The target is a PqqD family protein from Paenibacillus thalictri, or possibly one domain of it.

Target sequence: MGEYCMNKLYRQTKDVEGIEVGGEWIIMHVKNRTLTKLNGAGGTIWSLLHTQKSVSELTVELSKQLNYRHIIDETDVQTVLGELLQIGIIESFFEKQVNSY

Starting binder sequence: NPNKPITIWFLDPEKNKEEPSEEEEEELGDALIAMYNFLSPEKKKELIEILEESVKHEGFPFSKAFSRVIKYAKKKSQ

All structures and binding effects described here are predicted by computation, and none has been measured.

What happens when the starting binder takes P2R+K43V? Predicted binding is greatly reduced. Originally, binder P2, in a loop, grazes target N39 and G40, while K43, in the binder's second helix, rests against target E17. After the swaps, the binder cannot be placed reliably. Losing a positive charge beside a glutamate may hurt, but the two swaps cannot be judged separately.

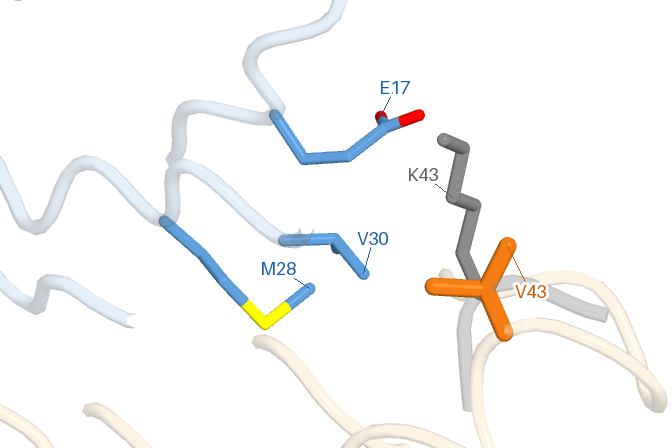
Binder swap K43V with target E17, M28 and V30; close-ups show the old side chain in gray, the new one in orange and target residues in blue. Only one of the repeated predictions is pictured each time, with dashes for its possible hydrogen bonds; a bond that most other predictions lack is treated as absent in the text.

How does W9Q+L11W+L47V compare with the starting binder? It underperforms in silico. The tryptophan at binder position 11 gains packing against target R33, but strand position 9 trades light contact with target T34 through K37 for light contact with N32 through T34. In the second helix, the shorter V47 keeps target M28 and loses target L35. Thinner hydrophobic packing may outweigh the new contact.

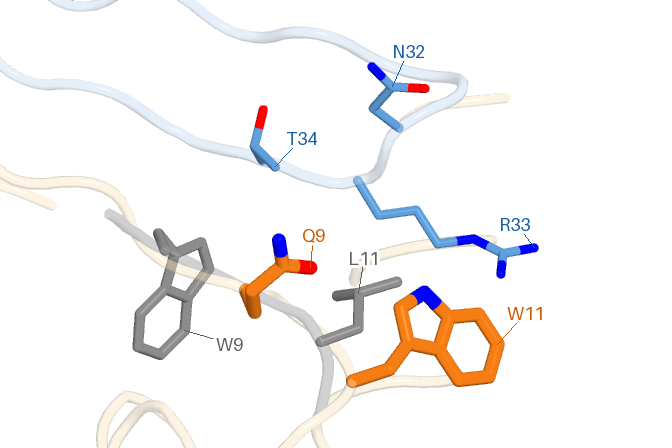
Binder swaps L11W and W9Q with target N32, R33 and T34, the old binder overlaid on the new pose.

What does E27N+L32P+E46D do to the starting binder? Predicted affinity is lower. In the binder's first helix, neutral N27 loses the salt bridge to target K37, although it also removes a like charge near target E24. Position 32 no longer packs against target L35, and proline may distort this helix. In the second helix, the shorter D46 only brushes target V30. The binder shifts, and any of these changes could contribute.

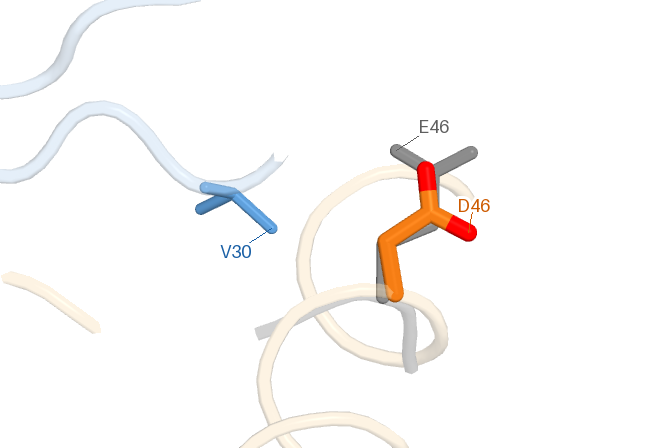
Binder swap E46D with target V30, the old binder overlaid on the new pose.

How does the starting binder respond to M35Q alone? The swap is expected to reduce affinity. Binder M35, in the first helix, lies across target I19, I26, I27 and M28, whereas glutamine keeps only I19. Nearby, binder A31 and F38 also lose their packing. Glutamine is similar in length to methionine, so its polar amide is the likely mismatch with this hydrophobic patch.

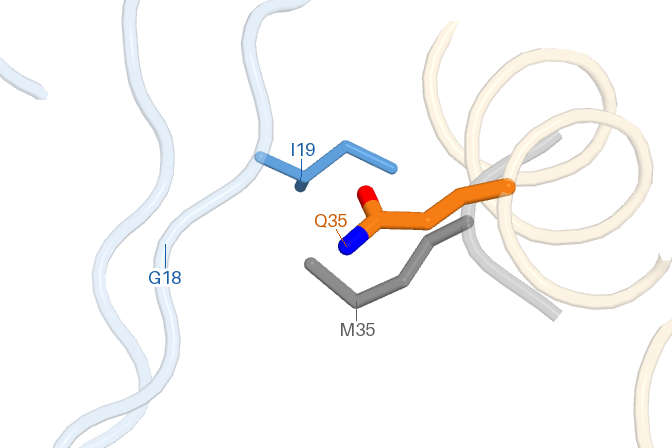
Binder swap M35Q with target G18 and I19, the old binder overlaid on the new pose.

What about F10P, in the starting binder's strand? Predicted binding is improved. Proline packs against target T34, as phenylalanine did, and the new contacts come from its neighbors. Binder I8 now packs against target L35 and K37, and binder W9 forms a backbone hydrogen bond with target L35. The gain probably reflects better pairing between the two strands. F10P is carried forward, making this the best design so far.

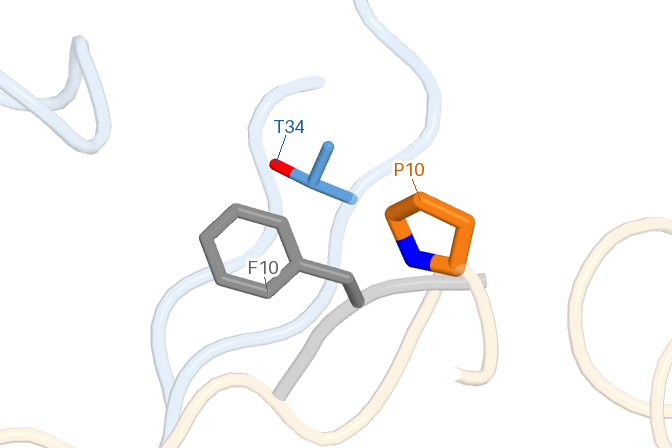
Binder swap F10P with target T34.

How does the F10P design fare with A34L+L47I+L51F added? It underperforms in silico. Binder position 34, in the first helix, only skims target I19 and V21 with either side chain. In the second helix, I47 retains target M28, and F51 exchanges a faint contact with target L35 for packing on M28. Meanwhile, binder I6 and I8 lose target K37, and P10 loses target T34. The reshaped helices may unsettle the strand, despite some new contacts elsewhere.

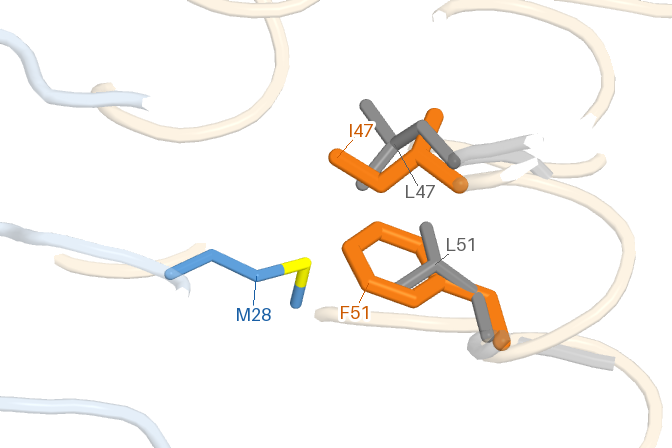
Binder swaps L47I and L51F with target M28, the old binder overlaid on the new pose.

What is the effect of I50A on the F10P design? Predicted affinity is lower. From the binder's second helix, I50 packs against target M28, R33 and L35, while alanine manages only a slight touch on R33. Several strand contacts also disappear as others form. A methyl group seems too small to fill the space that isoleucine occupies.

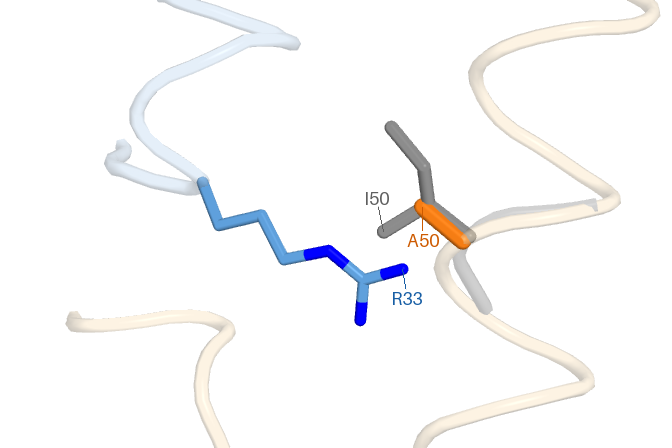
Binder swap I50A with target R33, the old binder overlaid on the new pose.

Where does M35T+I50Y leave the F10P design? Predicted binding falls sharply. Binder M35 had covered target G18, I19, I26 and M28, and binder I50 had covered target M28, R33 and L35. With a short polar residue at one site and a bulky ring at the other, no dependable pose emerges. Disturbing both hydrophobic contacts is a plausible cause, though their shares are unknown.

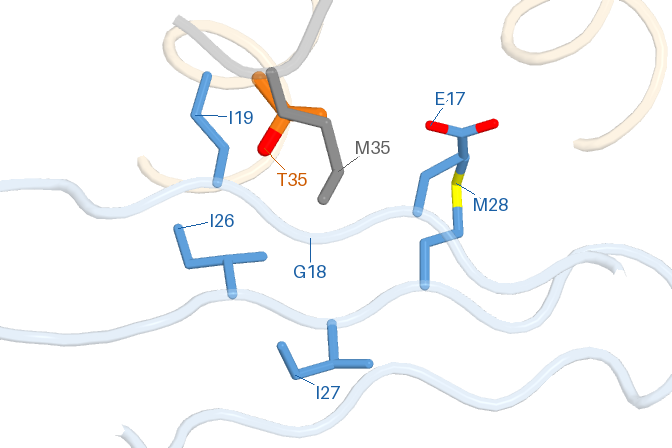
Binder swap M35T with target E17, G18, I19, I26, I27 and M28.

How does E46L+E49W+I50Y, all in the second helix, affect the F10P design? Predicted affinity is much lower. Binder E46 and E49 both formed salt bridges with target R33. L46 still packs against target V30 and W49 lies against R33, but neither complements the arginine's charge. Binder Y50 keeps target M28 and R33 and hydrogen bonds to the backbone of V30, while losing target L35. The new contacts apparently cannot replace the lost charge pairs and isoleucine's fit.

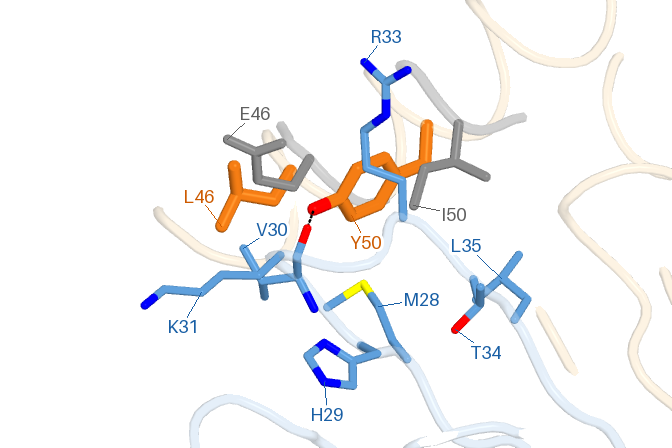
Binder swaps I50Y and E46L with the target stretch from M28 to L35.

What does A31R bring to the F10P design? Predicted binding is essentially unchanged. Binder A31, in the first helix, packs against target V21 and I26. Arginine keeps both, adding a hydrogen bond to the V21 backbone and a salt bridge with target E24. The cost of ordering and desolvating a long charged side chain may cancel these gains. The swap is not kept.

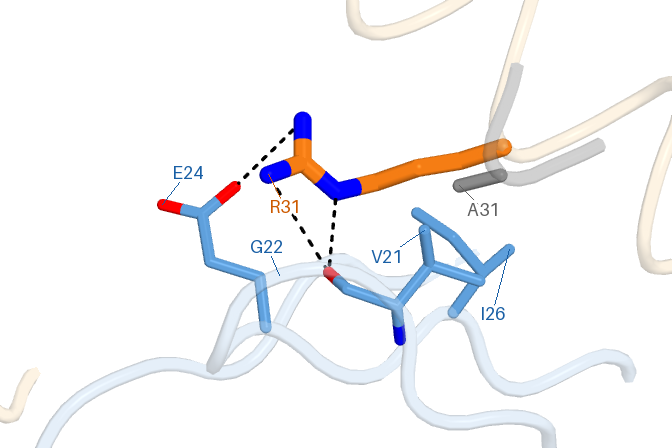
Binder swap A31R with target V21, G22, E24 and I26.

What follows when the F10P design takes E46S+L47I? The pair is expected to reduce affinity. Binder S46 loses the salt bridge to target R33 and scarcely reaches target V30, while I47 still meets target M28. The pose moves, and binder P5 leaves target L38, E83 and I87. Losing the glutamate is a reasonable explanation, but L47I also appears in an earlier design with reduced predicted binding and may contribute.

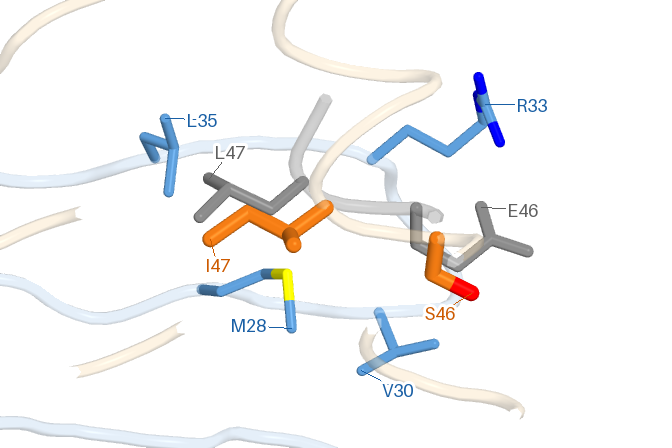
Binder swaps L47I and E46S with target M28, V30, R33 and L35.

How does N3S+P5E+M35Y compare with the F10P design? It underperforms in silico. In the binder's opening loop, S3 loses target G40, and E5 gives up proline's packing on target L38, E83 and I87 for contact with N39, including a backbone hydrogen bond. Binder Y35 retains target I19, I26 and M28 and hydrogen bonds to E17. The binder shifts and its strand's backbone bonds rearrange, so the loss cannot be assigned to one swap.

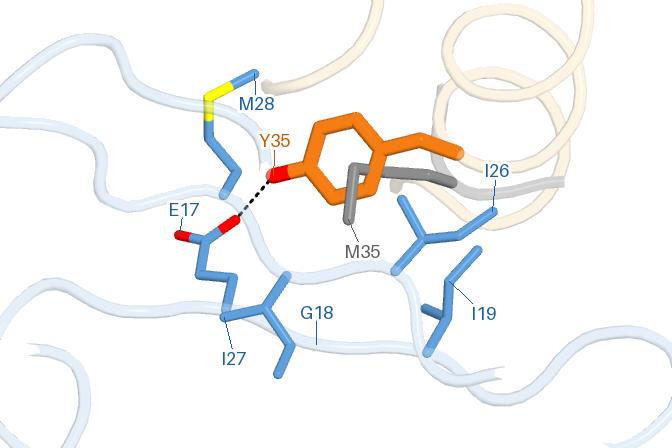
Binder swap M35Y with target E17, G18, I19, I26, I27 and M28.

What does A31V do in the F10P design? Predicted affinity stays about the same. Valine packs against target V21 and I26, just as binder A31 does. Together with the arginine result, this suggests that the position has room for larger side chains but gains little from them. Alanine stays.

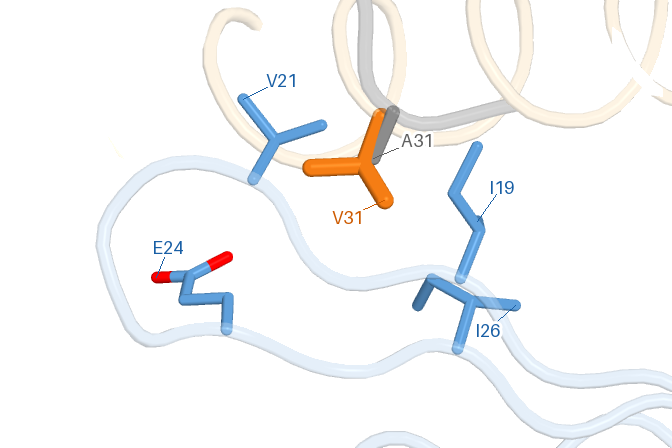
Binder swap A31V with target I19, V21, E24 and I26.

How does the F10P design respond to P10W+L32M? The result outperforms it in silico. Binder W10 keeps the contact with target T34, so proline is not essential here. Position 32 trades a faint contact with target I26 for one with L35. As the pose shifts, binder P5 leaves target L38, E83 and I87, but K4 and P5 gain hydrogen bonds to target N39, and binder I6 packs against target L38. This new seating may explain the gain, though neither swap is tested alone. Both are carried forward in the best design so far.

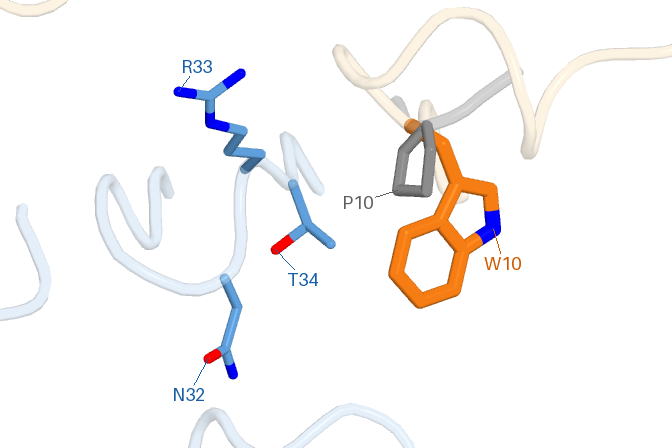
Binder swap P10W with target N32, R33 and T34.

What happens when T7N+E27D+K43F is added to the best design so far? Predicted binding is greatly reduced. Binder N7 preserves the backbone hydrogen bond to target K37, and D27 preserves the salt bridge to it. Binder F43 packs against target E17 and V30 but loses lysine's salt bridge with E17. That loss echoes the earlier design containing K43V, although these contacts alone do not explain so large a drop.

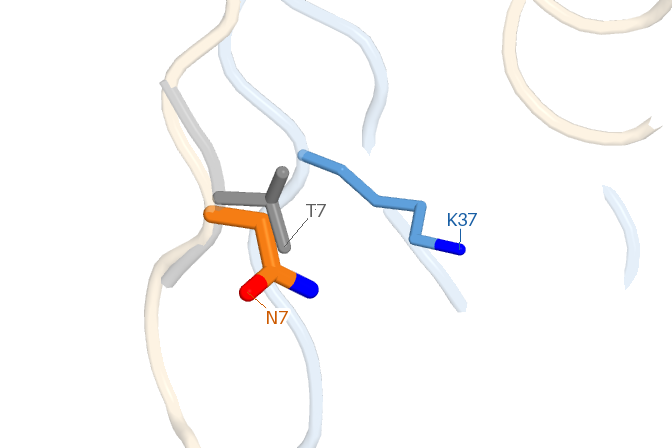
Binder swap T7N with target K37.

How does T7V+I8L+V55A compare with the best design so far? Predicted affinity is higher. Binder V7 keeps the backbone hydrogen bond to target K37, and valine is well suited to strands. Binder L8 retains target I87 and adds packing against T34. Position 55, in the second helix, has no lasting target contact before or after. A snugger strand is a plausible explanation, but no single swap can take the credit. All three are kept.

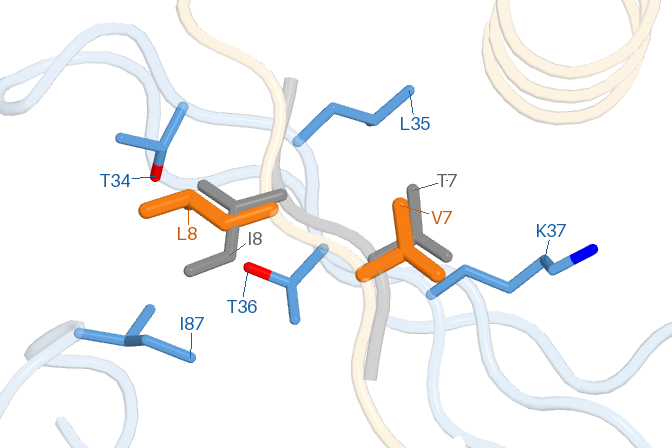
Binder swaps I8L and T7V with target T34, L35, T36, K37 and I87.

This design is the best overall and far outperforms the starting binder in silico, differing from it by T7V+I8L+F10W+L32M+V55A.

Final binder sequence: NPNKPIVLWWLDPEKNKEEPSEEEEEELGDAMIAMYNFLSPEKKKELIEILEESAKHEGFPFSKAFSRVIKYAKKKSQ

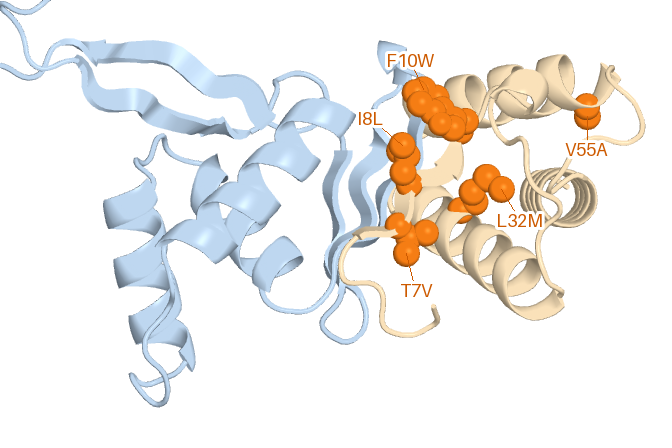
The whole final complex, with the target in pale blue, the binder in pale orange and side chains that differ from the start as orange spheres.

The predictions favor a binder that pairs a strand with the target's exposed strand. Binder positions 5, 7, 9 and 11 make backbone hydrogen bonds to target N39, K37, L35 and R33, respectively. Hydrophobic side chains support this pairing, with binder I6 on target L38 and E83, L8 on T34 and I87, W9 on L35 and K37, and W10 on T34.

From the helices, they favor a flexible, nonpolar methionine at binder position 35 over target I19, I26, I27 and M28, flanked by F38 and L39. Leucine at binder position 47 and isoleucine at 50 suit the surface around target M28 and R33, while position 31 accepts alanine, valine or arginine.

They also favor keeping complementary charges, with binder E27 near target K37, binder D12, E46 and E49 near target R33, and binder K43 near target E17. The evidence for these pairs is less direct, since none is swapped alone and not every salt bridge persists in the final pose. The changes to avoid are a polar residue at binder position 35, a very small one at 50 and, more tentatively, tyrosine at 50, proline within the first helix or the loss of these charged partners.